# Tuning a minibinder against a Roadblock/LAMTOR2 domain

The starting design is a 72-residue minibinder that lays two helices across a Roadblock/LAMTOR2 domain-containing protein from Actinomycetes. All structures and binding outcomes here are computed, not measured.

Target: MAKRAGAGLPGTPGGPGAGAAAVRPAEQAVVAELRSLRARVPQLGGSLVASVDGLLIAHDLPGSVEPAGMAAVTATGLSLAHRIAQTAHGGAFHEVVIRGVDGYVVIYAAGPTASLTVLADPDVNVGRLHLESRPAARAVAACLTGTRRP

Starting design: GNEILYALYAIFKSKKKRLKKNPDKEQAIKTMYYNKIIAIELIEEFGKGNPLAEELKEKVREKYEEFLEEVQ

The site is a helical surface beside a loop. On the binder's first helix, L8 and I11 cover the area around target L80, while K15, R18 and L19 gather around D53 in the target loop. On the second helix, Q27, T31 and N35 meet the same loop, and Y34 and I38 rest on the target's stretch from E66 to V73. Each design is compared with the baseline, the best design so far.

## L8K, I11F, K15R and E26L

Binder L8 and I11 both rest on target L80, and K15 touches target D53 and hydrogen-bonds to T76. Binder E26 has no lasting contact. Together, these mutations are predicted to impair binding, so they are dropped. No reliable pose emerges, and the blame cannot be assigned to any one change.

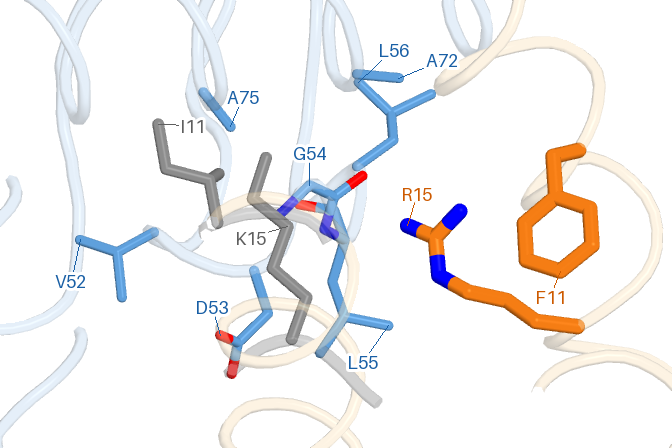
I11F and K15R overlaid on the baseline pose near target V52 to L56, with old side chains gray, new ones orange and target residues blue. Throughout, dashed lines are the polar contacts of just the one model drawn; the text counts only contacts that most of the models share.

## I11Q and R18K

Binder I11 lies against target S79, L80 and R83, and R18 forms a salt bridge with target D53. This variant is expected to leave the binder about as able to bind as before, and the baseline stays. Q11 hydrogen-bonds to S79, K18 keeps the bridge, and the second helix gains contacts with target L56, A68 and T76. These gains may offset the lost isoleucine packing.

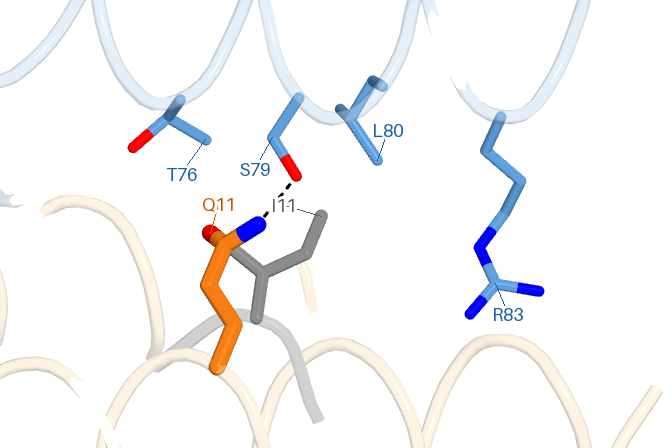
I11Q beside target T76, S79, L80 and R83.

## R18K

Now the arginine paired with target D53 changes alone. In silico, R18K should lower affinity, so arginine stays. Lysine keeps the charge, yet the binder cannot be placed with confidence. Arginine's flat, hydrogen-bonding head may suit D53 better, though it is unclear why lysine is tolerated alongside I11Q.

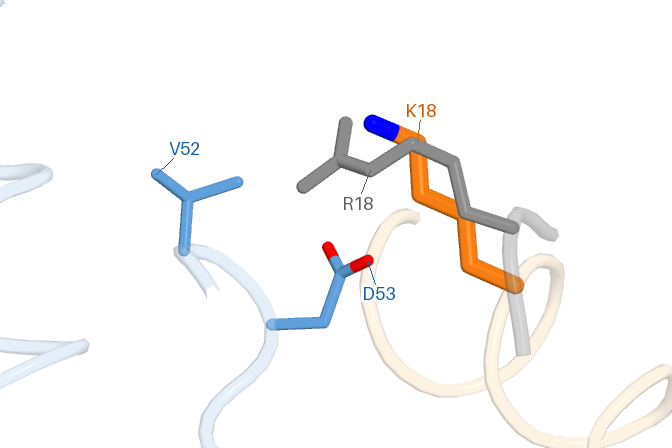
R18K near target V52 and D53.

## Q27R

Binder Q27 leans on L55 in the target loop. Q27R is predicted to improve binding and joins the baseline. The arginine still touches L55, and adds a salt bridge to the target's E27 and a hydrogen bond to its L56 backbone. A long, charged side chain can pack with its stem and pair with its tip, which plausibly outweighs binder L19 slipping off L55.

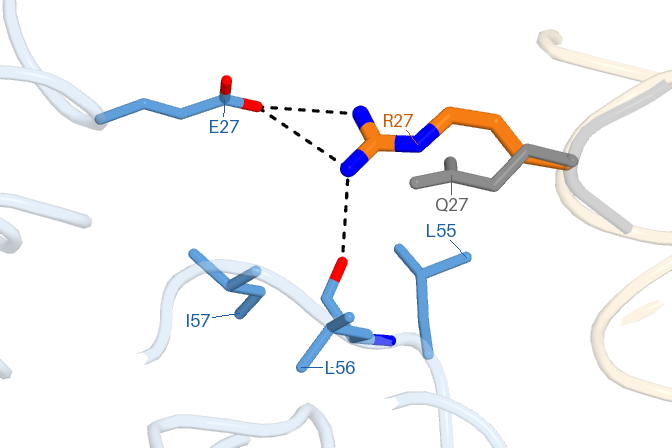
Q27R among target E27, L55, L56 and I57.

## T31V

Binder T31 sits against target G54 and L55. The T31V variant is predicted to be less able to bind, and is discarded. Valine is similar in size but swaps a hydroxyl for a methyl, so polarity may matter here. There is no dependable pose to check that idea against.

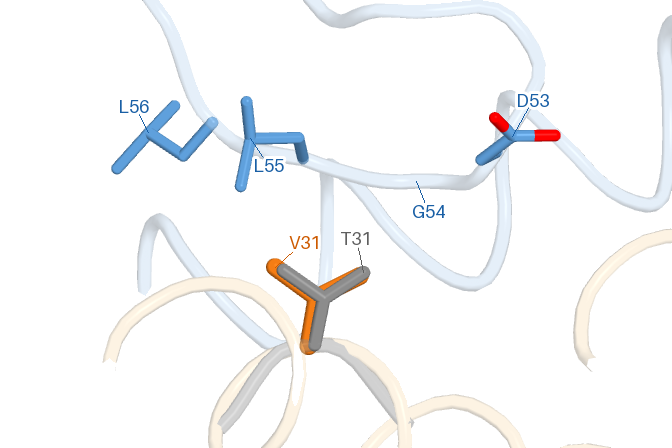
T31V overlaid on the baseline pose beside target D53 to L56.

## A10E and N35H

Binder A10 grazes target R83, and N35 hydrogen-bonds to the backbone of target D53. In silico, this pair should raise affinity, and both are kept. H35 preserves the bond and also reaches target A72, while E10 still only brushes R83. Binder K15 trades its bond to target T76 for bonds to S79 and the V52 backbone, and binder L19 returns to target L55. The histidine ring's extra packing is a plausible cause, but neither mutation is tested alone.

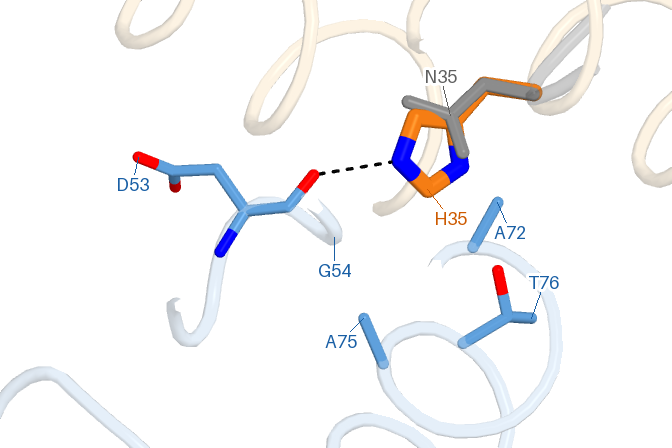
N35H in a shared pose near target D53, G54 and A72.

## K15L, N22Y, R27Q and H35N

Binder K15, R27 and H35 hydrogen-bond to the target backbone at V52, L56 and D53, respectively, and binder N22 touches target L55. The combination is expected to impair binding severely, and the baseline stands. No trustworthy pose results. Disturbing several loop contacts at once may be too much, although the individual costs are unknown.

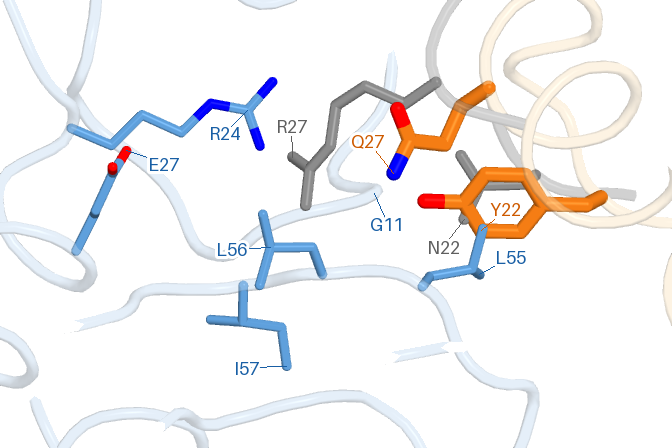
R27Q and N22Y near target R24, E27, L55 and L56.

## L8R

In this baseline, binder L8 only skims target L80. As modelled, L8R leaves the binder less able to bind, so leucine stays. Arginine also skims L80, but binder I11 loses target R83, and binder R27 loses its bridge to target E27. A positive charge may be unwelcome by a hydrophobic residue so close to R83.

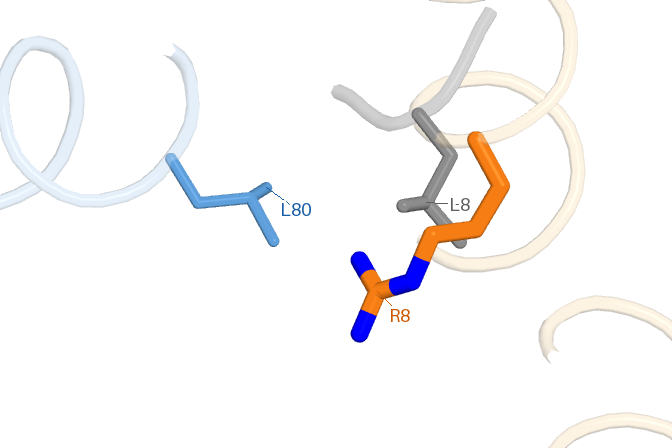
L8R beside target L80.

## I38T

Binder I38 covers target A72, V73 and T76. In silico, I38T should raise affinity, and it carries forward. Threonine keeps V73 and T76 but gives up A72. Binder I11 now reaches T76 too, and at target E66, a salt bridge from binder K30 replaces a hydrogen bond from Y34. The smaller side chain may let the helices settle more comfortably.

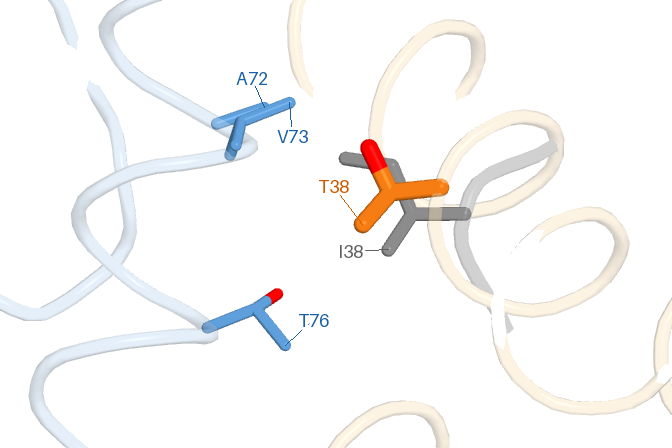
I38T against target A72, V73 and T76.

## I11A

Binder I11 now spans target T76, S79, L80 and R83. I11A is predicted to weaken binding and is not kept. Alanine scarcely reaches S79, and the binder also loses its bonds to target V52 and E66. A lone methyl group seems too small to cover this patch.

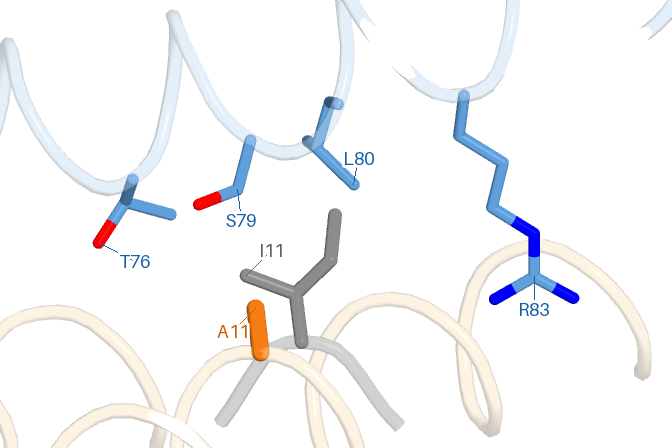
I11A facing target T76, S79, L80 and R83.

## R18H

Binder R18 is still paired with target D53. The R18H variant is expected to bind about equally well, so the baseline keeps arginine. Histidine lies against D53 and hydrogen-bonds to it, though the bridge from binder K30 to target E66 disappears. Taken with the lysine results, this suggests that hydrogen-bond geometry matters here as well as charge.

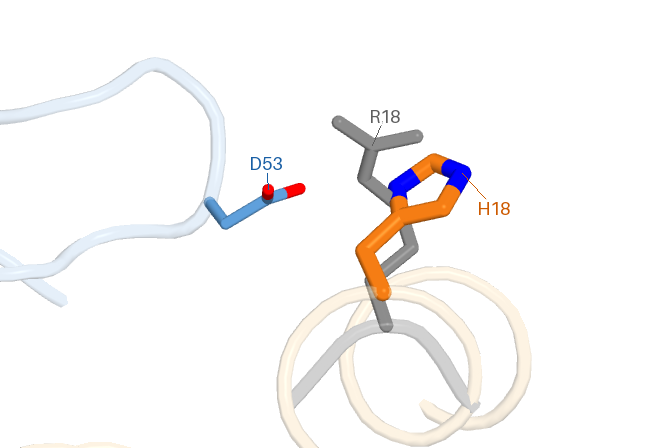
R18H beside target D53.

## K15W, L19N, T31M and Y34R

Binder K15, L19 and T31 line the target loop from V52 to L55, while Y34 covers target E66, A68 and G69. In silico, these mutations should lower affinity sharply, and none is kept. The pose is too uncertain to read. Tryptophan and methionine might crowd the loop, or the lost leucine and tyrosine packing might be responsible.

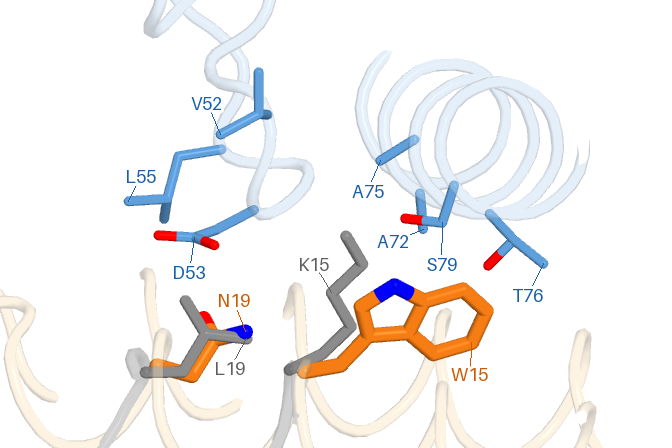
K15W and L19N overlaid on the baseline pose near target D53, L55, A75 and T76.

## E41N

Binder E41, on the second helix, makes no consistent contact with the target. E41N is predicted to improve binding and enters the baseline. Asparagine finds no regular partner either, while binder A7 and K30 lose their links to target R83 and E66, respectively. The contacts do not explain this gain.

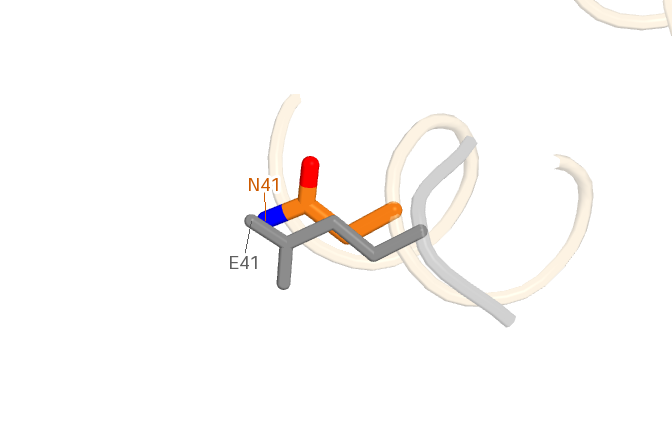
E41N, with no target residue near enough to show.

## S14E, K15F, R27Q and L42F

Binder S14 has no stable contact, and K15 touches target A75 and hydrogen-bonds to S79 and the V52 backbone. Binder R27 bonds to the target's L56 backbone, and L42 grazes target T76. This variant is expected to leave the binder better able to bind, and it becomes the baseline.

F15 lies across target D53, A75 and T76, and F42 settles against T76. Q27 keeps the backbone bond and touches target L55, while E14 stays unengaged. Aromatic packing around T76 may repay the lost lysine bonds, and R27, already without its salt bridge, may be cheap to give up. No single mutation can take the credit.

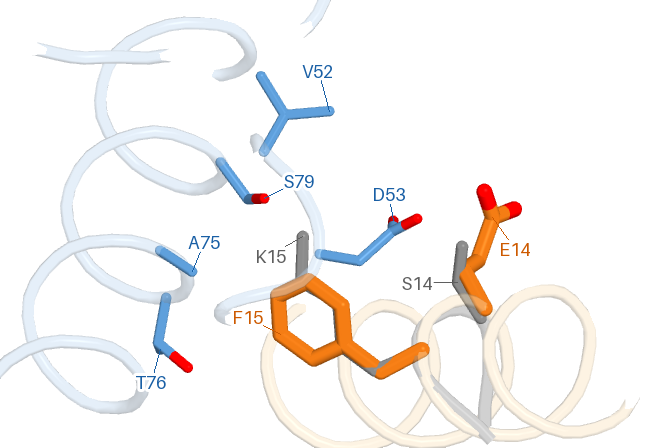
K15F and S14E with target V52, D53, A75, T76 and S79.

## F15H

Binder F15 fills the space where target D53 meets A75 and T76. In silico, F15H should lower affinity, so phenylalanine stays. Histidine makes only glancing contact with these residues and with target V52 and S79. Its smaller, more polar ring apparently fills the space less well.

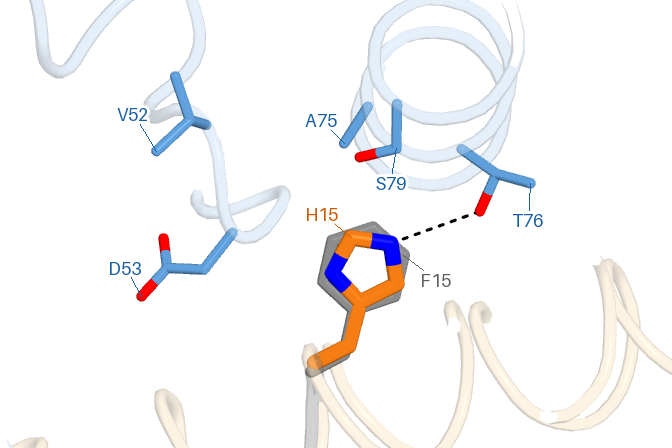
F15H in a shared pose among target V52, D53, A75, T76 and S79.

## I11E

Binder I11 rests on target S79, L80 and R83. I11E is expected to impair binding and is set aside. Glutamate gains a hydrogen bond to S79 and a salt bridge to R83, and binder A7 also meets R83, but position 11 loses L80. The new polar bonds may not repay the lost hydrophobic contact and the cost of stripping water from a charge.

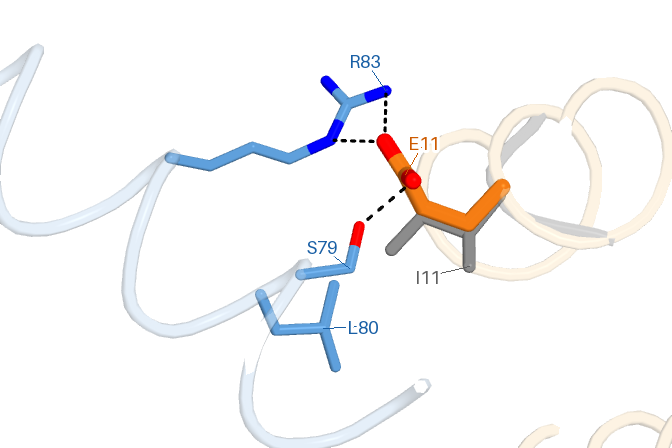
I11E in a shared pose beside target S79, L80 and R83.

## F42R

Binder F42 lies against target T76. The F42R variant is predicted to be far less able to bind, and the baseline holds. Arginine leaves T76 and just brushes target V73, while binder Y34 loses target E66. A flexible, charged side chain seems a poor substitute for the ring, which may help seat the second helix.

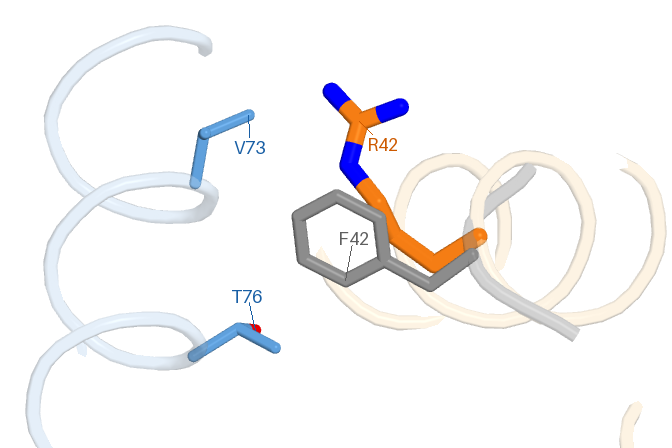
F42R near target V73 and T76.

## The resulting design

The best design overall carries A10E, S14E, K15F, N35H, I38T, E41N and L42F, with position 27 back at its original glutamine. It is predicted to bind far better than the starting design, through a confidently modelled interface.

Final design: GNEILYALYEIFKEFKKRLKKNPDKEQAIKTMYYHKITAINFIEEFGKGNPLAEELKEKVREKYEEFLEEVQ

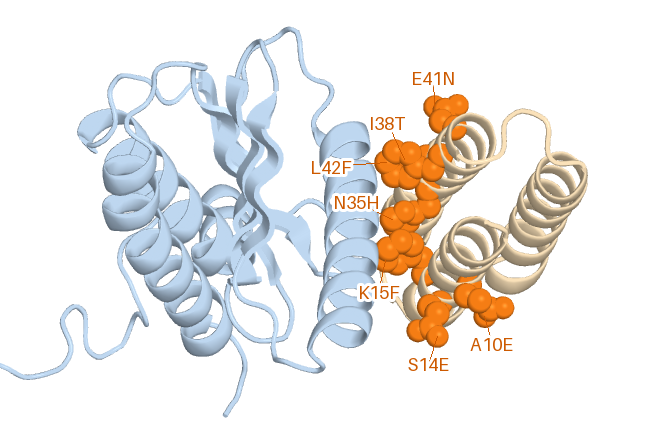
The whole final complex, with the target pale blue, the binder pale orange and side chains that differ from the start as orange spheres.

## What this target wants

Along the target's helical surface, the predictions favor hydrophobic cover. That means binder L8 and I11 over target L80, binder F15 where target D53 meets A75 and T76, and binder F42 on T76. At binder position 38, facing target V73 and T76, the smaller threonine is preferred to isoleucine. Binder Y34 covers target E66, A68 and G69, though it is never tested alone.

At the target loop, the predictions favor well-placed polar groups. Arginine or histidine at binder position 18 engages target D53, and H35, introduced with a second mutation, bonds to that residue's backbone. Glutamine or arginine at binder position 27 reaches the target's L56 backbone, while binder L19 and T31 rest on target L55.

The changes to avoid, by these predictions, are arginine at binder position 8 or 42, alanine or glutamate at 11, histidine at 15, lysine alone at 18 and valine at 31. A new salt bridge is no assurance of better predicted binding when it costs hydrophobic packing.